Mutating a nanobody against CtpA

The target is the carboxy-terminal processing protease CtpA.

Target sequence: MHEQLLTSVLSDLNSSSVDITSSAVISTDGLPIAHLLPDSVDADRVGAMSAALLALGNRTTRELACGELEQVIVKGKTGYTLLIQAGGSNVLCLTAKESAKLGLILLDARRAARSIVDITK

Starting nanobody, numbered sequentially along the chain: QVQLQESGGGLVQPGGSLRLSCAASGSISSFDFMGWYRQDPGKGRELVALIESDGETNYAGSVKGRFTISRDNAKNTVYLEMSSLKPEDTAVYYCNAKRRLSKSRYESFWGQGTQVTVSS

Here is the predicted structure of the unmutated complex.
């Protein structure tokens, strides 16, 4: 029964910066566990895309000897999608505006990821 | 604008108990979630416990089994009963209330905080 606690963490994350636009907690196999996403966004597709990106990220860091994957950053012309490891079982997915200061967003995201680990362990 | 006021903090020995109260200036039944957070100096606030408008409760793993959140709609008050307190529970405890604004956003209201210190 973690969904409501996770929703509160996501709410706090979304409010921590005007540049953060949406967020979700996704299991490593692609299941959305909690999310604050706009109506136009399909949570199941976000889960599937996140799992695929994580799988490729893990393979890349292994093949190129970069150590364990910590995060995936996808930068588009108008914004970012960030995937942050939240323990061994979950990933935090968030979107941010192009204007975001990535270092500051990552600080907030890592704090939220630690909360997710505490809730789900 | 709803205002939240915490009380009940203080100094307690390890293994002890405290009860925190959060009084709202308006009806607490209008919120989707109410809860307690805590914060060490220089760190972010961490979620401790939530209670929904229908009374369903949820706890962070670090406090499950030791803390109990409850609400009294008639008094517009939310409580946190803390037992088996440990030094790591030392923090400023904040009351929070959330009301949904949209599918992607909640409105959030915060109290001023109450200090809990667990020390010999």
């Amino acid at each position: 029964m973690h969904e409501q606690l996770l929703t509160s963490v996501l709410s706090d994350l979304n409010s921590s910066s005007v540049d953060i636009t949406s967020s979700a907690v996704i299991s490593t196999d692609g299941l959305p566990i909690a999310h604050l996403l706009p109506d136009s966004v399909d949570a199941d597709r976000v889960g599937a895309m996140s799992a695929a990106l994580l799988a490729l990220g893990n393979r890349t860091t292994r093949e190129l000897a970069c150590g364990e994957l910590e995060q995936v950053i996808v930068k588009g012309k108008t914004g970012y999608t960030l995937l942050i490891q939240a323990g061994g079982s979950n990933v935090l997915c968030l979107t941010a505006k192009e204007s975001a200061k990535l270092g500051l967003i990552l600080l907030d995201a890592r704090r939220a990821a630690r909360s997710i680990v505490d809730i789900t362990k | 604008q709803v205002q939240l006021q915490e009380s009940g903090g203080g100094l307690v020995q390890p293994g002890g108990s405290l009860r925190l109260s959060c009084a709202a200036s308006g009806s607490i039944s209008s919120f989707d979630f109410m809860g307690w957070y805590r914060q060490d100096p220089g760190k972010g606030r961490e979620l401790v416990a939530l209670i929904e408008s229908d009374g369903e409760t949820n706890y962070a793993g670090s406090v499950k089994g030791r803390f109990t959140i409850s609400r009294d709609n008639a008094k517009n008050t939310v409580y946190l009963e803390m037992s088996s307190l440990k030094p790591e529970d030392t923090a400023v405890y904040y009351c929070n209330a959330k009301r949904r604004l949209s599918k992607s956003r909640y409105e959030s209201f915060w109290g001023q905080g109450t200090q809990v210190t667990v020390s010999s």

All structures and outcomes here come from computing and comparing predicted complexes, and none is measured.

Trial 1 puts Phe33→Thr + Asn58→Tyr + Tyr59→Phe into the binder, which is predicted to bind more poorly than the starting design. In CDR1, Phe33 rested against the target's helical Gln4 and Thr7, while in CDR2 Asn58 met target Leu5 and Tyr59 grazed it. The variant cannot be placed reliably, and no single mutation can be blamed. The starting design remains the parent, the best design so far and the base for each new trial.

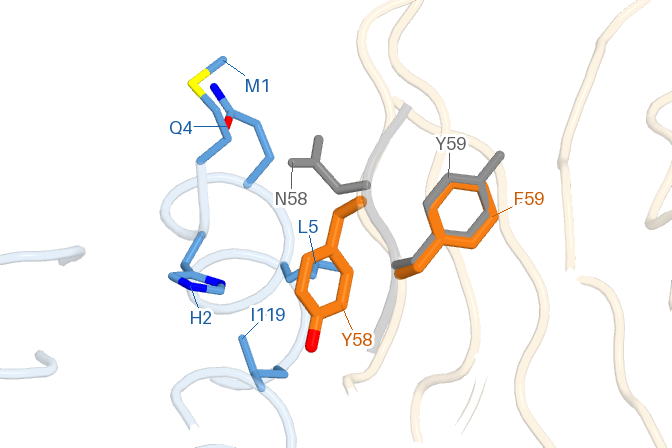
Asn58→Tyr + Tyr59→Phe overlaid on the parent's pose, with old side chains gray, new ones orange and target Met1, His2, Gln4, Leu5 and Ile119 blue. These views use one predicted model apiece and draw its polar contacts as dashes; some don't hold up in repeat predictions, and the text doesn't count them.

In trial 2, with Lys98→Leu present, the binder's hold is predicted to loosen greatly. This CDR3 lysine formed a salt bridge with target Asp12, hydrogen-bonded to Ser8 and lay against Ser11. Leucine can make neither polar interaction, which probably explains why no dependable binding arrangement emerges.

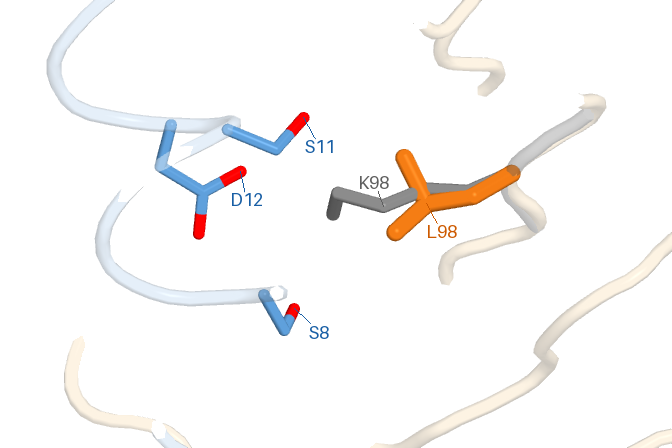
Lys98→Leu overlaid on the parent's pose beside target Ser8, Ser11 and Asp12.

For Tyr59→Phe alone, in trial 3, predicted binding is steady. Either ring only brushes target Leu5, so the hydroxyl seems dispensable, and the loss in trial 1 more likely involves the other two mutations. The parent keeps Tyr59.

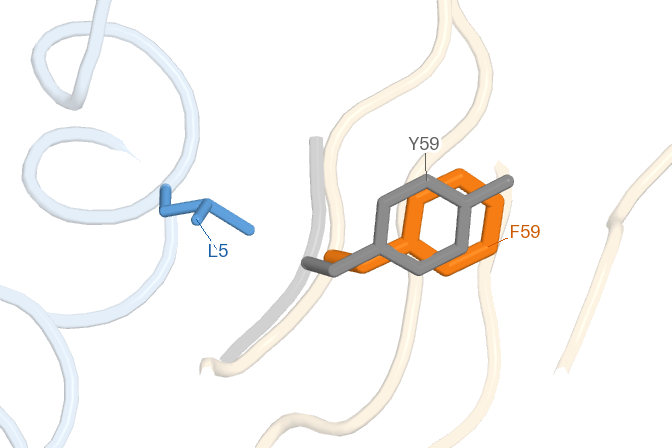
Tyr59→Phe beside target Leu5.

Trial 4 changes the binder by Phe33→Met + Lys103→Ser, and predicted binding improves. Met33 makes only faint contact with target Gln4 and Thr7. In CDR3, Ser103 gives up the lysine's salt bridge to target Asp39, but hydrogen-bonds to that side chain and to the backbone of Leu37 and Asp39. Binder Ser104 also gains contact with target Pro38. A short polar residue may let the two loops fit more closely, though neither mutation is tested alone. Both are carried forward.

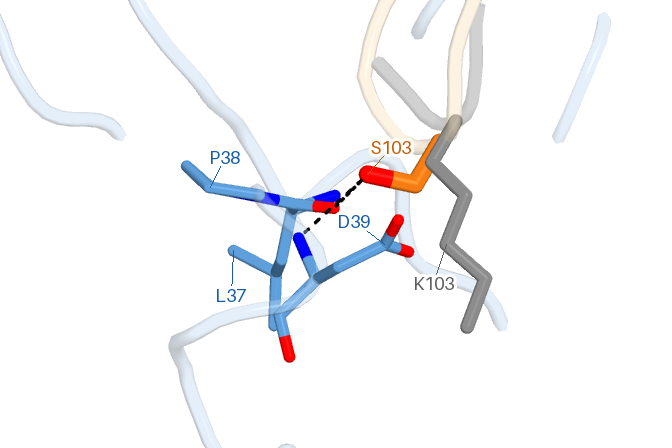
Lys103→Ser beside target Leu37, Pro38 and Asp39.

Trial 5, Glu52→Pro + Arg100→Gln + Ser104→Asp, gives a binder predicted to be poorer than the parent. Pro52 still meets target Gln4, while Gln100 loses a glancing contact with Leu36. Asp104 stays against target Leu37 and Pro38 but loses the backbone hydrogen bond to Asn14, and binder Arg105 lets go of target Asn14 and Ile20. This disturbance of CDR3 may be the cause, and the mutations are dropped.

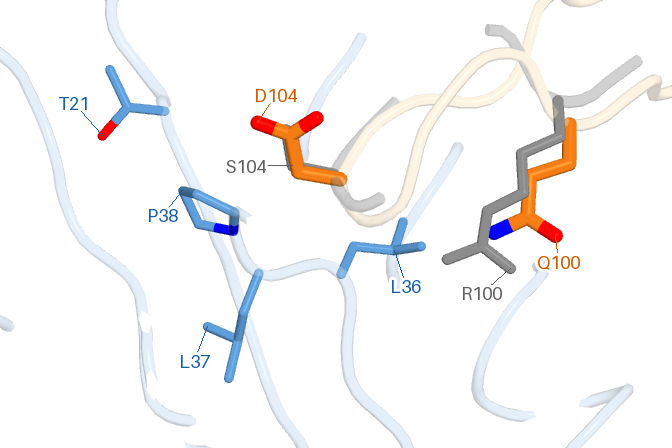
Ser104→Asp + Arg100→Gln beside target Thr21, Leu36, Leu37 and Pro38.

With Asn58→His in trial 6, the binder's grip is expected to hold about level. Histidine keeps the contact with target Leu5 and adds Gln4, but binder Leu50 parts from target Ser8. The gain and loss may offset each other, and the parent is unchanged.

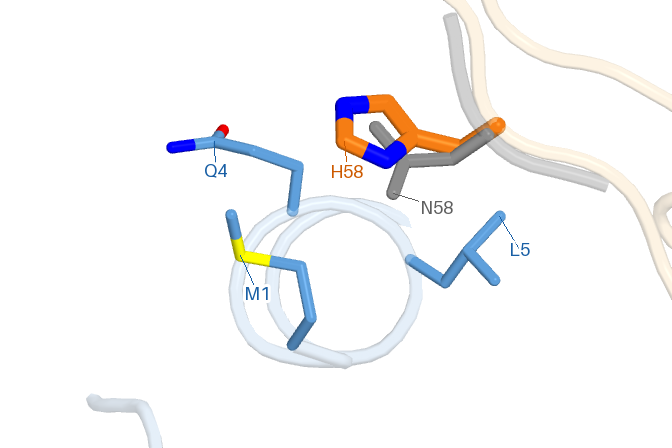
Asn58→His beside target Met1, Gln4 and Leu5.

For Tyr106→Gly, in trial 7, predicted binding is far lower. This CDR3 ring lay against Thr7 and Ser11 on the target's helix and Leu36 on a strand. Glycine removes that bridging surface and makes the loop more flexible, either of which could explain why the variant has no convincing placement.

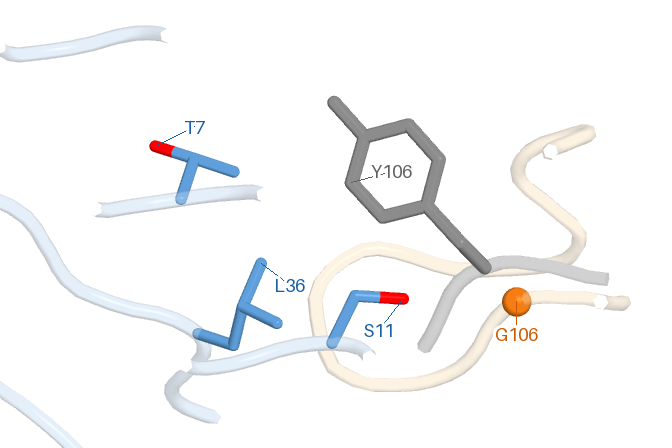
Tyr106→Gly beside target Thr7, Ser11 and Leu36.

Trial 8 makes the change Tyr106→Phe, with no net effect on predicted binding. Phenylalanine covers the same target residues, Thr7, Ser11 and Leu36, suggesting that the ring does the work and the hydroxyl adds little. Tyr106 stays in the parent.

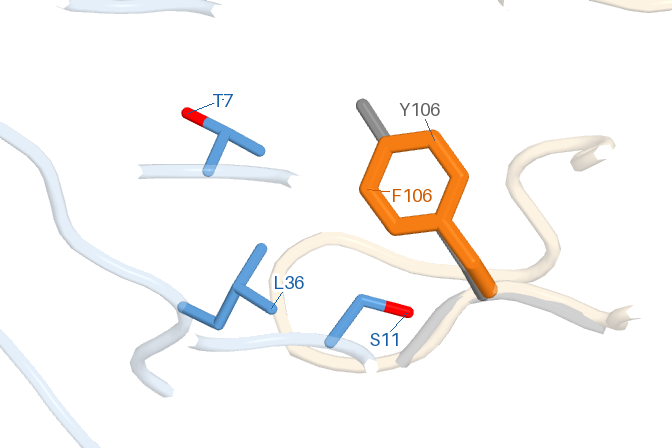
Tyr106→Phe beside target Thr7, Ser11 and Leu36.

Trial 9 puts Leu50→Ala + Lys98→Arg + Arg100→Leu into the binder, which is predicted to be far poorer than the parent. Leu50 sat against target Gln4, Leu5 and Ser8, Lys98 paired with Asp12, and Arg100 skimmed Leu36. The new complex is too uncertain to read. Keeping a positive charge at position 98 does not rescue this combination, but arginine's shape cannot be judged apart from the other mutations.

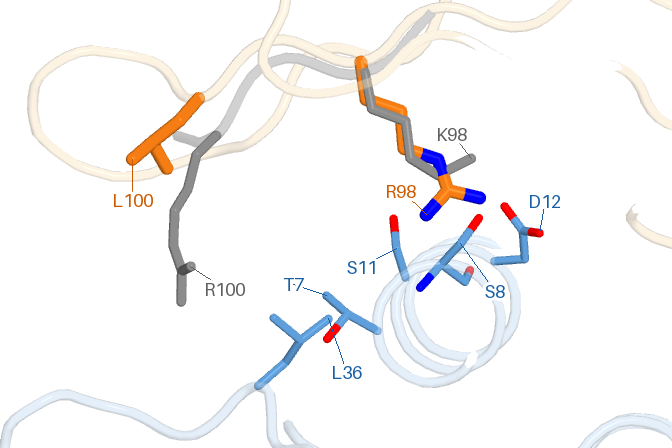
Lys98→Arg + Arg100→Leu overlaid on the parent's pose beside target Thr7, Ser8, Ser11, Asp12 and Leu36.

With Lys98→Thr + Ser103→Asn in trial 10, the modelled hold loosens greatly, and again the binder's position is uncertain. Threonine cannot replace the salt bridge to target Asp12, echoing trial 2. The larger asparagine may also fit less well where serine bonded to target Leu37 and Asp39.

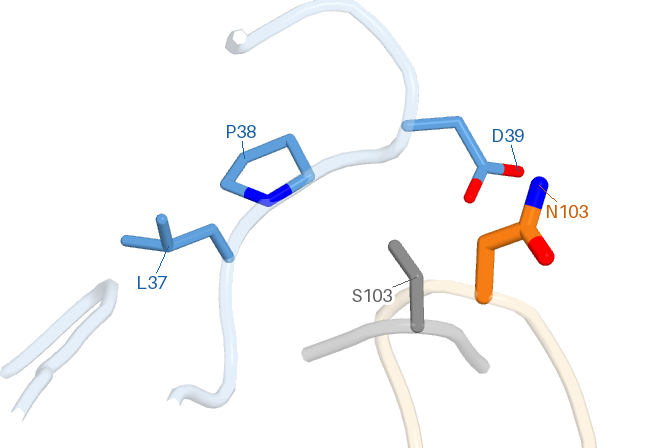
Ser103→Asn overlaid on the parent's pose beside target Leu37, Pro38 and Asp39.

For Asn58→Leu + Tyr59→Arg + Ser103→Ala, in trial 11, computed binding is much lower. Leu58 still meets target Leu5, and Arg59 finds no lasting partner. Ala103, lacking a hydroxyl, loses the hydrogen bonds to target Leu37 and Asp39, while binder Ser104 and Arg105 lose theirs to Asn14. Contact with target Ser8 passes from binder Leu50 to Met33. The weakened CDR3 network is a plausible cause, although the CDR2 mutations may contribute.

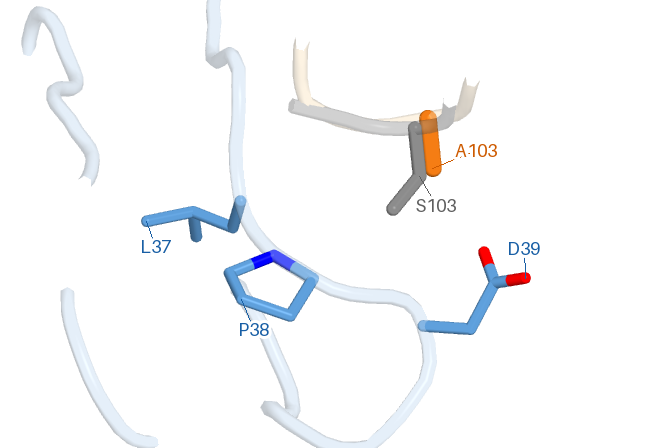
Ser103→Ala beside target Leu37, Pro38 and Asp39.

Trial 12 changes the parent, still the design from trial 4, by Ser104→Thr, and predicted binding is enhanced. Threonine retains the backbone hydrogen bond to target Asn14 and the contacts with Leu37 and Pro38, and now reaches Leu36. Its extra methyl group seems to suit this hydrophobic patch, enough to outweigh binder Ser103 losing its packing and side-chain hydrogen bond with target Asp39. Thr104 joins the parent.

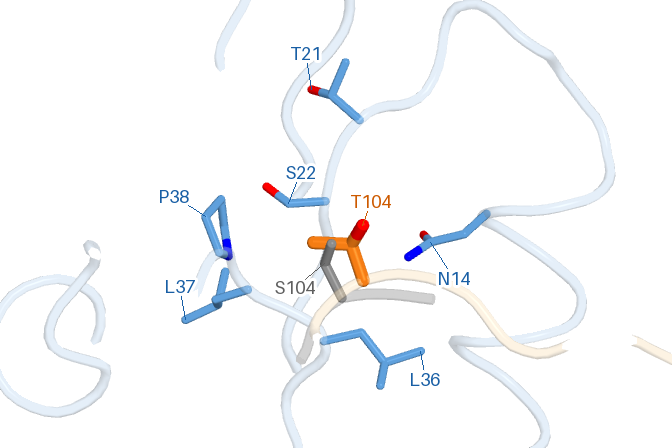
Ser104→Thr beside target Asn14, Thr21, Ser22, Leu36, Leu37 and Pro38.

Trial 13, Tyr106→Gln, yields a binder predicted to be far poorer than the parent, with no trustworthy position on the target. A flexible, polar glutamine apparently cannot stand in for a flat ring against target Thr7, Ser11 and Leu36. Together with glycine and phenylalanine, this points to a need for an aromatic side chain.

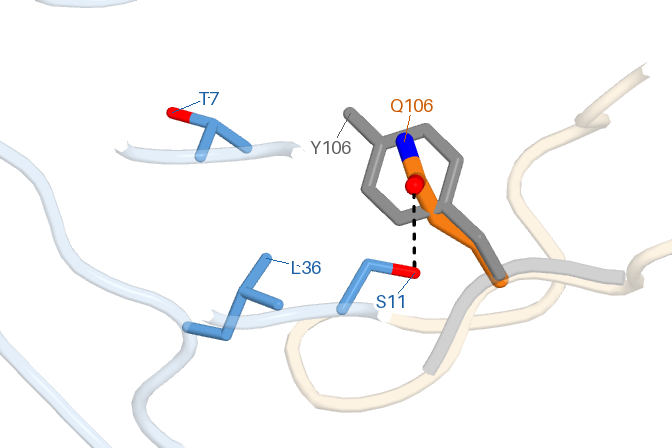
Tyr106→Gln beside target Thr7, Ser11 and Leu36.

With Glu52→Thr + Glu56→Lys + Asn58→Glu in trial 14, the binder's hold is predicted to tighten. Thr52 keeps the contact with target Gln4, and position 56 has no consistent partner before or after. Where Asn58 met only target Leu5, Glu58 lies against His2, Gln4 and Leu5 and hydrogen-bonds to the backbone of the latter two. Binder Met33 also gains contact with target Ser8. The first turn of a helix exposes backbone NH groups, so a carboxylate probably suits this spot, though the three mutations are not separated. All enter the parent.

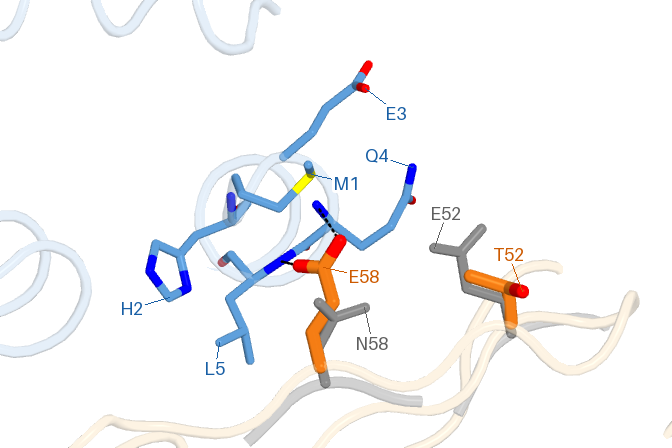
Asn58→Glu + Glu52→Thr beside target Met1 through Leu5.

For Glu58→Trp + Tyr59→Leu, in trial 15, predicted binding is far lower. Tryptophan contacts target Leu5 and Ile119 without the glutamate's hydrogen bonds, and Leu59 makes no stable contact. Binder Lys56 picks up target Met1, but Leu47 loses target Leu5, Leu50 loses Gln4, and Arg105 loses its bond to Asn14. Such scattered changes suggest that the binder shifts, perhaps to accommodate the bulky ring.

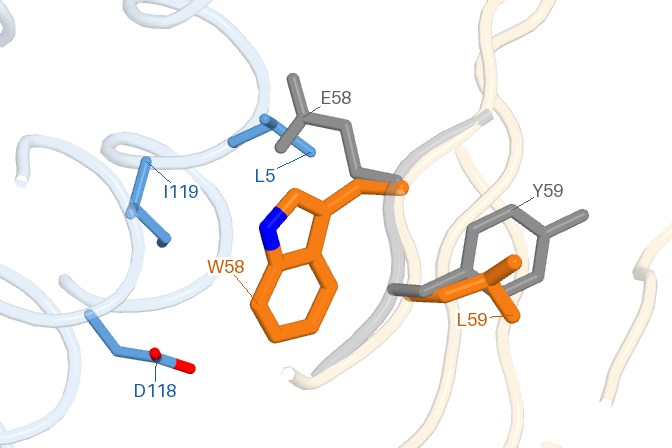
Glu58→Trp + Tyr59→Leu beside target Leu5, Asp118 and Ile119, with the parent overlaid on the variant's pose.

Trial 16 alters the binder by Leu50→Ser + Glu58→Pro, and predicted binding is impaired. Ser50 leaves target Gln4 and scarcely reaches Leu5, while Pro58 retains only the Leu5 packing. Target Ser8 loses its contact with binder Met33 and its hydrogen bonds with Tyr37 and Lys98. Both the smaller hydrophobic surface and the missing carboxylate may matter.

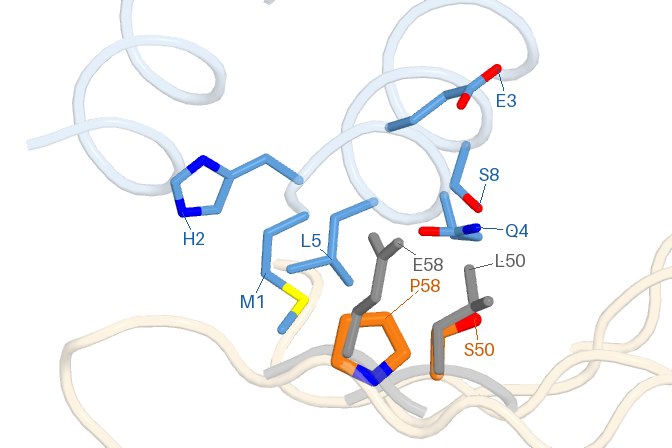
Glu58→Pro + Leu50→Ser beside target Met1 through Leu5 and Ser8.

Trial 17 puts Met33→Leu into the binder, which is predicted to be on par with the parent. Leucine meets target Gln4 instead of Ser8. That serine gains contact with binder Leu47 and loses its hydrogen bonds with Tyr37 and Lys98, suggesting that those bonds are not essential. Met33 is retained.

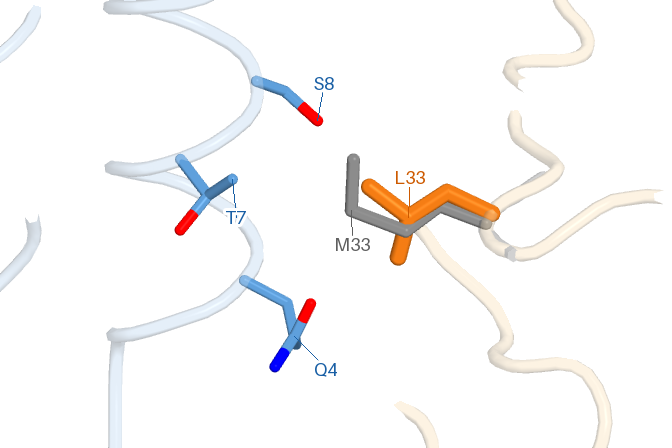
Met33→Leu beside target Gln4, Thr7 and Ser8.

With Glu58→Arg + Tyr106→Phe in trial 18, the hold is expected to loosen. Phe106 preserves the ring's contacts, but Arg58 meets only target Leu5 and loses the hydrogen bonds to the helix backbone. Since Tyr106→Phe was neutral in an earlier parent, arginine is the likelier cause: its positive side chain cannot accept bonds from backbone NH groups.

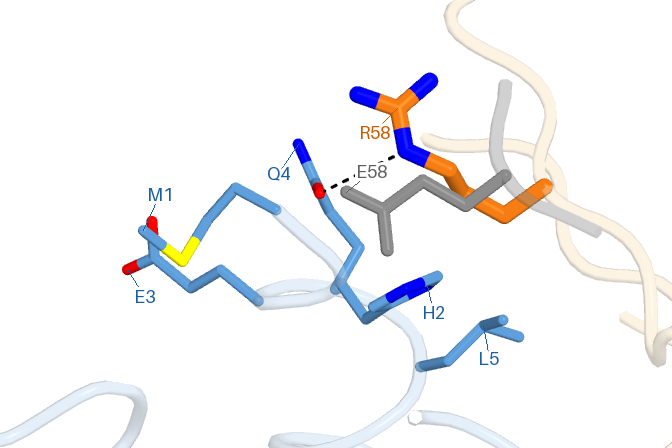
Glu58→Arg beside target Met1 through Leu5.

The best design overall is that of trial 14, predicted to bind far better than the start and with a confidently modelled interface. It carries Phe33→Met + Glu52→Thr + Glu56→Lys + Asn58→Glu + Lys103→Ser + Ser104→Thr.

Final sequence: QVQLQESGGGLVQPGGSLRLSCAASGSISSFDMMGWYRQDPGKGRELVALITSDGKTEYAGSVKGRFTISRDNAKNTVYLEMSSLKPEDTAVYYCNAKRRLSSTRYESFWGQGTQVTVSS

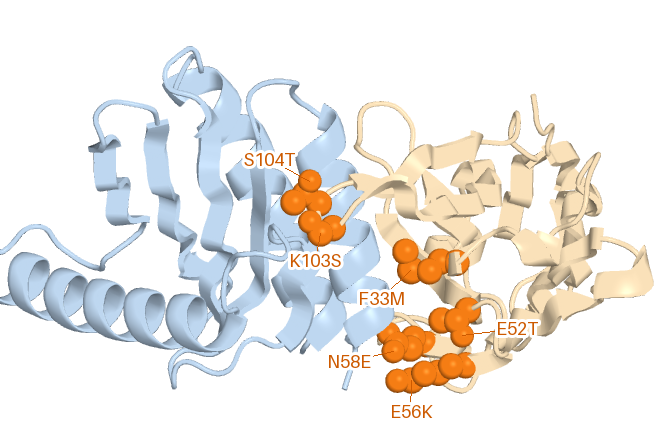
The final complex, with the target pale blue, the binder pale orange and side chains that differ from the start as orange spheres.

The predictions favor a binder that holds both the target's first helix and its Leu36 to Asp39 stretch. Along the helix, they favor binder Lys98 opposite target Asp12, an aromatic ring at position 106, and glutamate at position 58 to accept hydrogen bonds at the helix's start. Binder Leu50 and framework Leu47 supply hydrophobic contact with target Leu5, and framework Tyr37 bonds to Ser8 and Asp12, although neither framework position was varied. At the second site, they favor a small, hydrogen-bonding serine at binder position 103 and threonine at 104, with Arg105 bonded to the backbone of target Asn14 and Ile20.

Binder position 33 tolerates methionine or leucine, and position 59 tyrosine or phenylalanine. The clearest things to avoid are removing the charge at 98 and the ring at 106. On the less direct evidence of combined mutations, the predictions also disfavor shrinking Leu50, putting alanine or asparagine at 103 or aspartate at 104, and replacing Glu58 with tryptophan, proline or arginine.